Scientist: The target is Cas2, a CRISPR-associated endoribonuclease from Cytophagales, possibly just one domain of it.

Its sequence is: MTYLILYDISEDRIRTHISKHLEERGCRRVQKSVFMAKMSIEKYHEIRDYLQQIQDEYENDDTILFIPISQQVLRETYMIGNNIPFLDAVDDKKVLIF

The starting nanobody is: QVQLQESGGGLVQAGGSLRLSCAASGRTRDALLMGWFRQAPGKEREFVAAVTWIMGDTYYADSVKGRFTISRDNAKNTVFLQMNSLKPEDTAVYYCAGARGTRGYDEVAGMKYWGKGTQVTVSS

Where do they meet?

Colleague: Numbering runs sequentially along each chain, without an antibody scheme. The site comprises the target's helical residues Arg13, His17, Tyr50, Gln53, Ile54, Asp56, Glu57 and Tyr58, plus loop residues Glu59 and Asp61. All structures and binding changes here are computed, and none is confirmed by measurement.

Scientist: Each variant is compared with the template, the best design so far. What does asparagine in place of the binder's Asp57 do?

Colleague: It is predicted to diminish binding sharply. This CDR2 aspartate forms a salt bridge with the target's Arg13 and hydrogen bonds with its His17 and Tyr58. Asparagine is similar in size but neutral, and the variant has no reliable placement, suggesting that the charge matters.

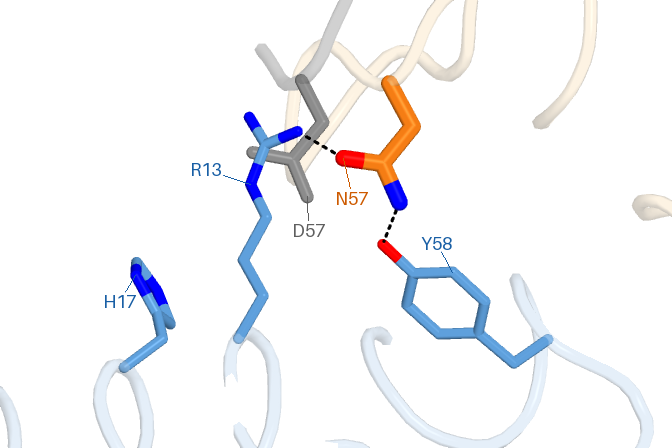
Asparagine replaces Asp57 near the target's Arg13, His17 and Tyr58, with the old side chain gray, the new orange and target residues blue. Throughout, dashed lines are the polar contacts of just the one model drawn; the description keeps to bonds found in a majority of the models.

Scientist: And glutamine in place of Arg29, with asparagine in place of Gly101?

Colleague: A large predicted loss. Arg29 in CDR1 has no lasting contact, while the Gly101 backbone in CDR3 hydrogen-bonds to the target's Glu59. A side chain might crowd that spot, but the variant's position is uncertain and neither swap is isolated.

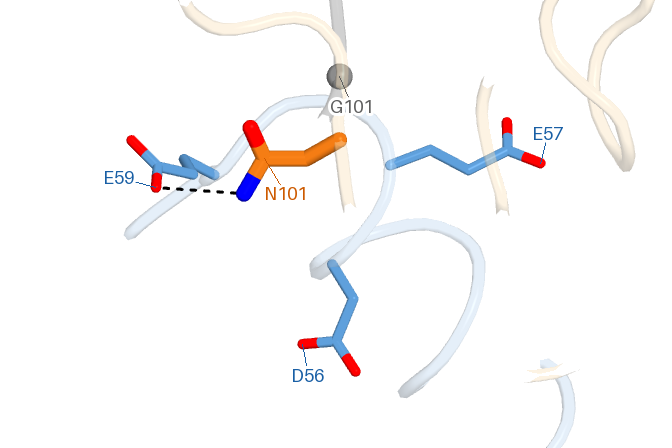
Asparagine replaces Gly101 near the target's Asp56, Glu57 and Glu59.

Scientist: What about lysine in place of Met55 and valine in place of Tyr59?

Colleague: Computed binding goes far down. In CDR2, Met55 nestles among the target's His17, Tyr50, Ile54, Glu57 and Tyr58, and Tyr59 hydrogen-bonds to its Arg13. No dependable complex emerges. Lysine may bury a charge, and valine cannot make that hydrogen bond.

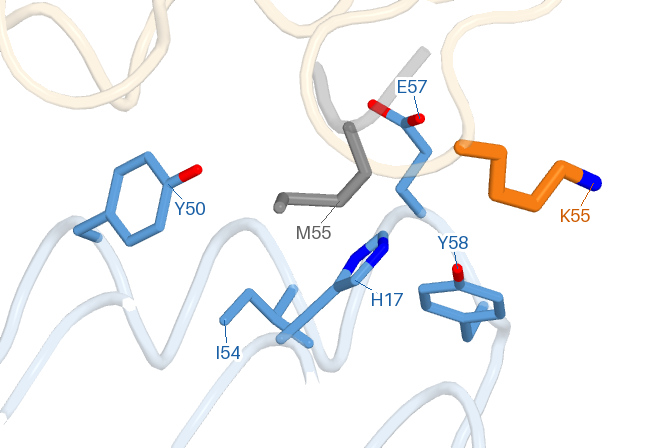
Lysine replaces Met55 among the target's His17, Tyr50, Ile54, Glu57 and Tyr58.

Scientist: Serine in place of Arg29, and arginine in place of Met55?

Colleague: That variant underperforms badly in silico and lacks a trustworthy fit. Since Arg29 makes no regular contact, the likelier cause is a charged group entering methionine's largely hydrophobic niche, though the pairing leaves that unproven.

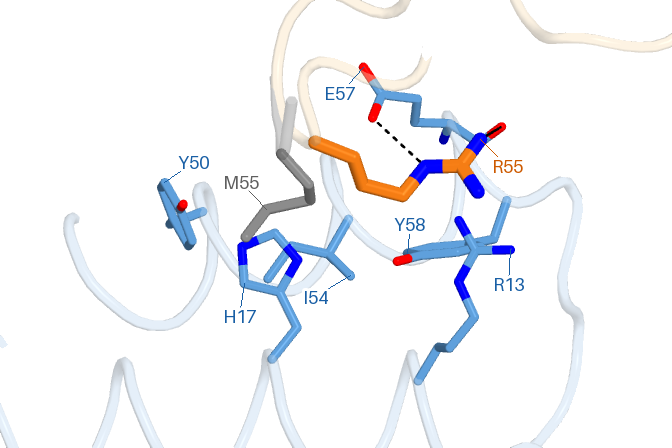
Arginine replaces Met55 near the target's His17, Tyr50, Ile54 and Tyr58.

Scientist: How about tyrosine in place of Thr52, with serine in place of Asp57?

Colleague: The modelled interaction gets much weaker. Thr52 in CDR2 hydrogen-bonds to the target's Glu57 and rests against its Tyr58. The new arrangement is unresolved, but a ring may be too large there, and serine gives up the salt bridge to Arg13.

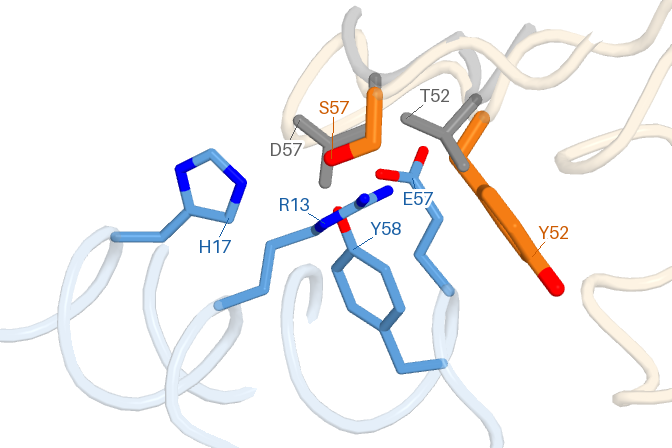
Tyrosine replaces Thr52 and serine replaces Asp57, overlaid on the template's pose near the target's Arg13, His17, Glu57 and Tyr58.

Scientist: Lysine in place of Leu32, and aspartate in place of Arg103?

Colleague: A steep predicted loss, with no credible docking. Leu32 in CDR1 lies against the target's Asp56 and Glu57. Arg103 in CDR3 hydrogen-bonds to the target's Glu59 and forms a salt bridge with its Asp61. Those acids could repel an aspartate, although lysine's share is unknown.

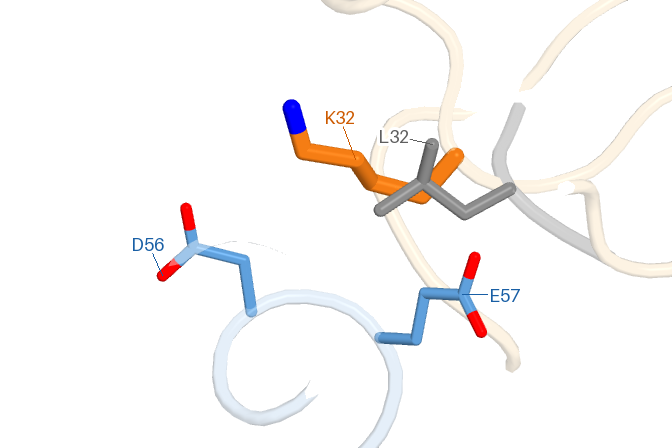
Lysine replaces Leu32 beside the target's Asp56 and Glu57.

Scientist: What happens with aspartate in place of Thr52 and glutamate in place of Tyr59?

Colleague: Computed binding drops a long way, and the nanobody finds no clear position. Aspartate would put a negative charge where threonine bonds to the target's Glu57. Glutamate could pair with the target's Arg13, but removes the ring lying against it. Either may contribute.

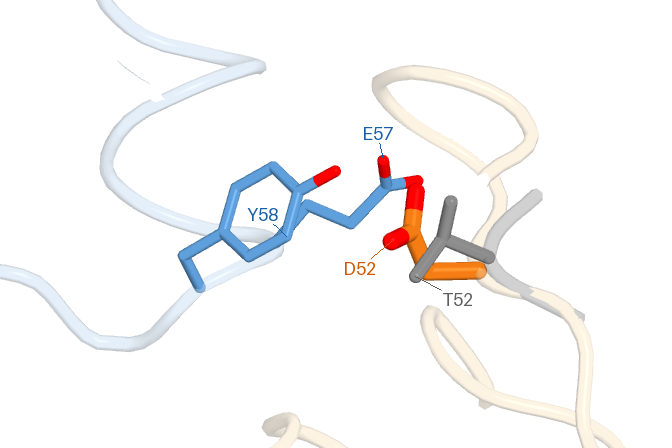
Aspartate replaces Thr52, overlaid on the template's pose near the target's Glu57 and Tyr58.

Scientist: And lysine in place of the binder's Asp57?

Colleague: It is predicted to diminish binding greatly. No convincing complex forms, plausibly because a positive charge now faces the target's Arg13 where there was a salt bridge. This agrees with the asparagine result.

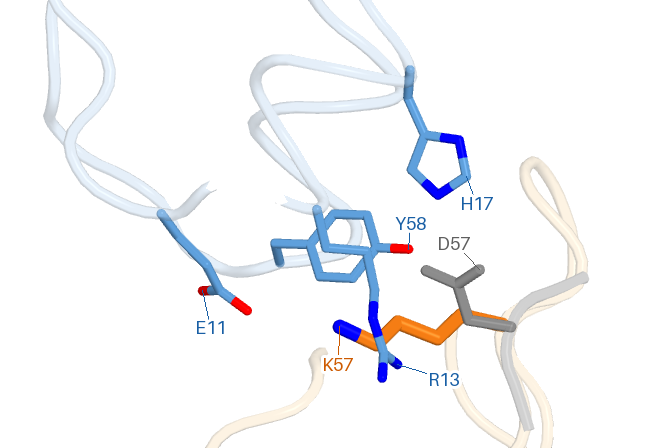
Lysine replaces Asp57, overlaid on the template's pose near the target's Glu11, Arg13, His17 and Tyr58.

Scientist: Glutamine in place of Thr52, plus valine in place of the binder's Ile54?

Colleague: The pair underperforms in silico. Both original CDR2 residues touch and hydrogen-bond to the target's Glu57, isoleucine through its backbone. The variant's placement is doubtful. Glutamine may be too long to mimic threonine, and valine offers less surface.

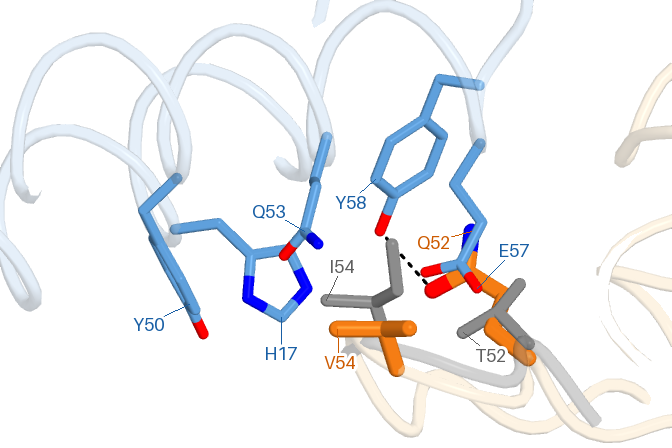
Glutamine replaces Thr52 and valine replaces Ile54 near the target's Tyr50, Gln53, Glu57 and Tyr58.

Scientist: What about tyrosine in place of both Met55 and Gly101?

Colleague: The modelled interaction gets far weaker, with no settled orientation. One rigid ring replaces the flexible methionine between the target's His17 and Ile54, and another replaces glycine beside its Glu59. Crowding at either spot could explain it.

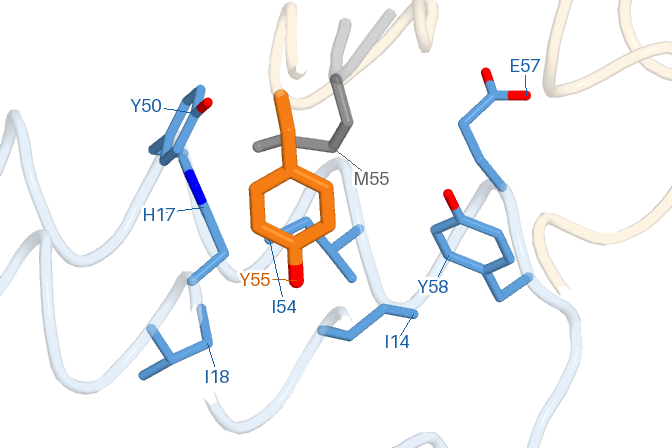
Tyrosine replaces Met55 near the target's His17, Tyr50, Ile54 and Tyr58.

Scientist: Lysine in place of Tyr59, and tryptophan in place of Thr102?

Colleague: Computed binding goes down. Lysine loses tyrosine's contact with the target's Arg13, perhaps through repulsion. In CDR3, tryptophan keeps the backbone bonds to the target's Glu57 and Glu59, but lacks threonine's hydrogen bond to the Tyr58 backbone. The binder's Thr52 also loses touch with Tyr58, and its Trp53 loses a backbone bond to Glu57.

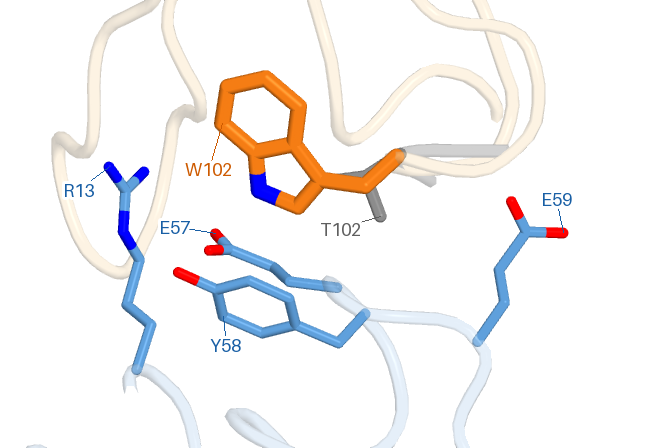
Tryptophan replaces Thr102 near the target's Arg13, Glu57, Tyr58 and Glu59.

Scientist: And phenylalanine in place of the binder's Ile54?

Colleague: That is predicted to boost binding, and it becomes the template. Isoleucine touches only the target's Glu57. Phenylalanine keeps the backbone bond there and reaches the target's Tyr50, Gln53 and Ile54. Covering more of this helix probably outweighs the contact lost between the binder's Thr52 and the target's Tyr58.

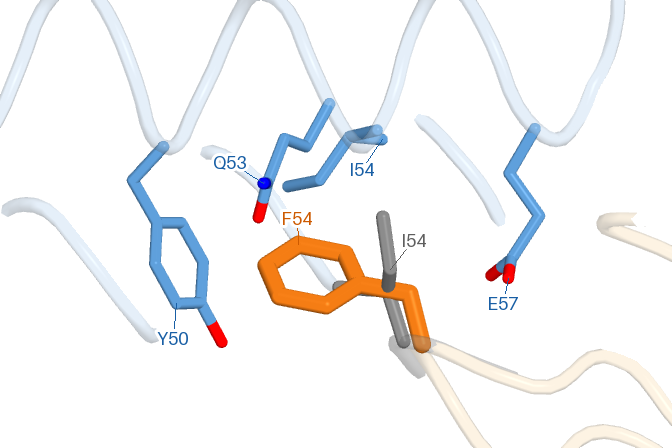
Phenylalanine replaces Ile54 beside the target's Tyr50, Gln53, Ile54 and Glu57.

Scientist: What does glycine in place of Leu32 do?

Colleague: It brings a large predicted loss and leaves the binding geometry uncertain. Glycine has no side chain to lay against the target's Asp56 and Glu57, and may also loosen CDR1.

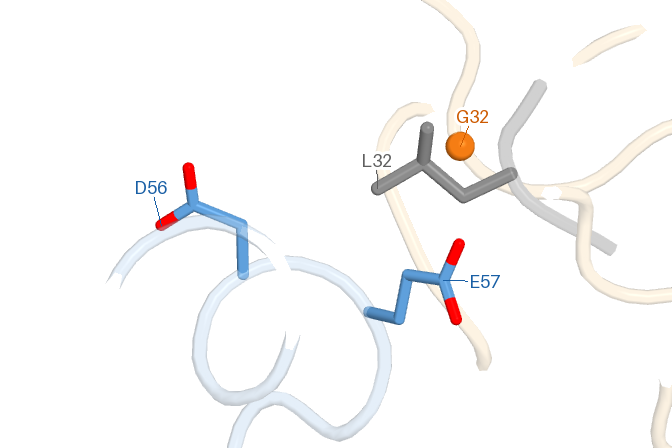
Glycine replaces Leu32 beside the target's Asp56 and Glu57.

Scientist: Arginine in place of Thr52?

Colleague: It underperforms heavily in silico, without a reliable fit. Arginine could in principle pair with the target's Glu57, but probably lacks room where the small threonine makes its hydrogen bond.

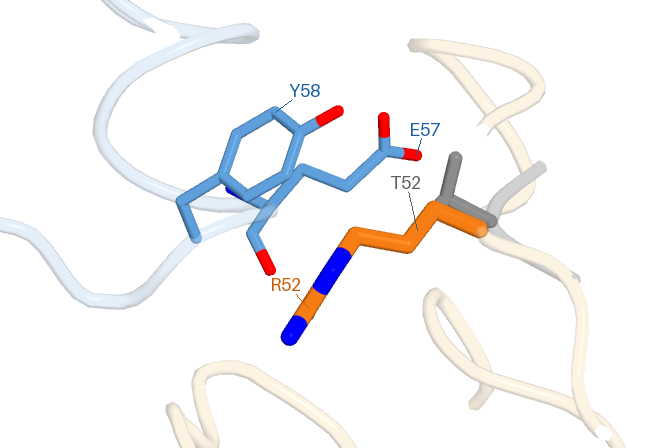
Arginine replaces Thr52, overlaid on the template's pose near the target's Glu57 and Tyr58.

Scientist: How about arginine in place of Leu32, with tryptophan in place of Tyr59?

Colleague: The modelled interaction gets stronger, and both swaps enter the template. Arginine keeps leucine's contacts with the target's Asp56 and Glu57, whose charges may suit it. Tryptophan trades a hydrogen bond to the target's Arg13 for broader contact with Arg13 and Tyr58. The binder's Thr58 gains a backbone bond to Arg13, while its Met55 loses contact with Tyr58. The credit cannot be divided between the swaps.

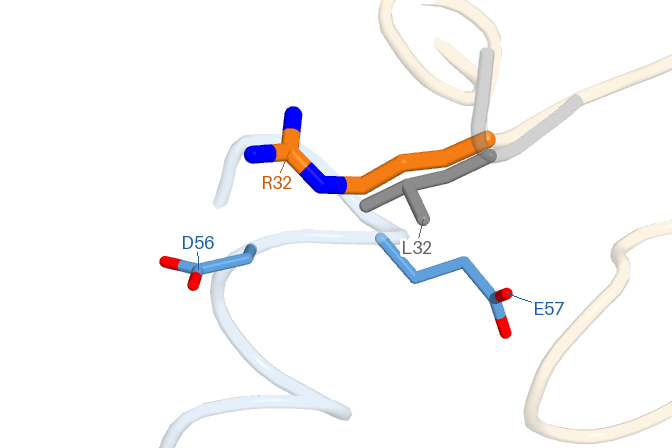
Arginine replaces Leu32 beside the target's Asp56 and Glu57.

Scientist: Leucine in place of Met55, and arginine in place of Lys112?

Colleague: A predicted gain, so both are carried forward. Methionine by now leans on the target's His17 and Ile54. Leucine adds Glu57 and Tyr58 and keeps the backbone bond to Glu57, though the binder's Phe54 loses touch with the target's Ile54. Neither residue at CDR3 position 112 makes lasting contact, so leucine's fit is the likelier explanation, but it is not isolated.

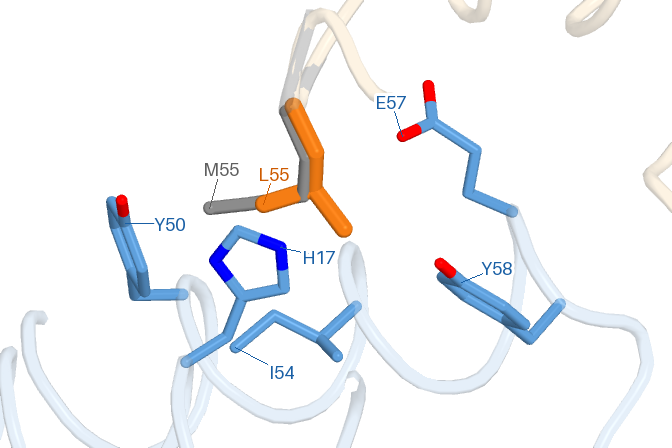
Leucine replaces Met55 among the target's His17, Tyr50, Ile54, Glu57 and Tyr58.

Scientist: And asparagine in place of Gly101 on its own?

Colleague: Computed binding goes down sharply. Glycine only grazes the target's Glu57 and Glu59 in this template. Asparagine gains a hydrogen bond to Glu59, but the binder's Thr102 and Arg103 lose theirs to that residue. The new side chain seems to disrupt its neighbours' grip.

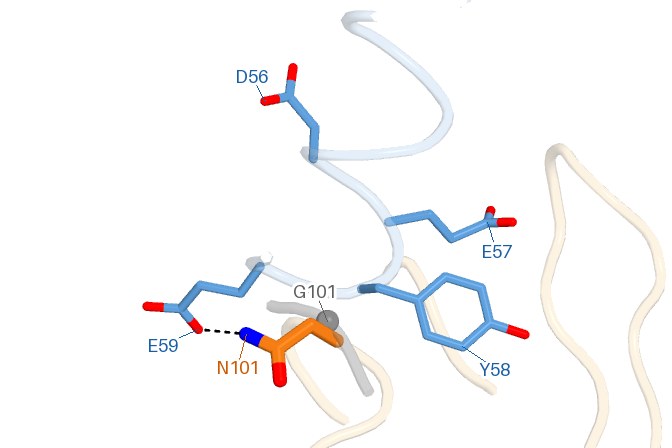
Asparagine replaces Gly101 near the target's Asp56, Glu57, Tyr58 and Glu59.

Scientist: Which design comes out best overall?

Colleague: The template carrying Arg32, Phe54, Leu55, Trp59 and Arg112. It is predicted to bind far better than the start, with a confidently modelled interface.

Its sequence is: QVQLQESGGGLVQAGGSLRLSCAASGRTRDARLMGWFRQAPGKEREFVAAVTWFLGDTWYADSVKGRFTISRDNAKNTVFLQMNSLKPEDTAVYYCAGARGTRGYDEVAGMRYWGKGTQVTVSS

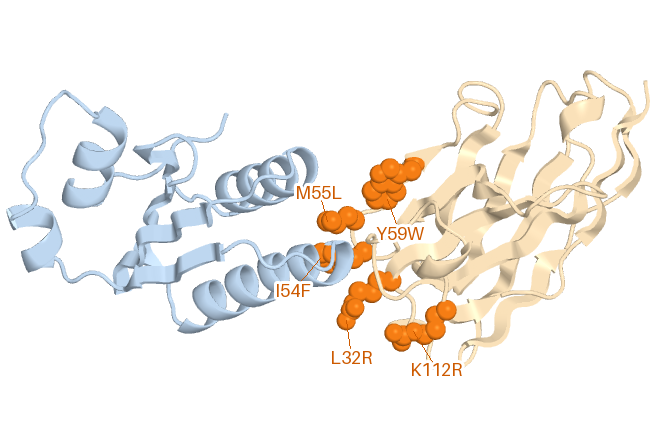
The final complex, with the target pale blue, the binder pale orange and side chains that differ from the start as orange spheres.

Scientist: So what does this target want from a binder?

Colleague: The predictions favor a CDR2 that surrounds the target's Glu57 with hydrogen bonds, from a small Thr52 and the backbone of binder positions 53 to 55. They favor an aromatic ring at binder position 54 against the target's Tyr50 and Gln53, and an aliphatic residue at 55 between its His17, Ile54 and Tyr58. The binder's Asp57 is worth keeping: it hydrogen-bonds to His17 and Tyr58, although its salt bridge to Arg13 is absent from the final model.

As a pair, the binder's Arg32 beside the target's acids and Trp59 against Arg13 also fare well. In CDR3, Gly101 appears to leave Thr102 and Arg103 free to hold the target's Glu59.

Avoid bulk at binder positions 52 and 101, glycine at 32, and losing the acid at 57. On the weaker evidence of paired swaps, also avoid a positive charge or a ring at 55, and an acid at 103.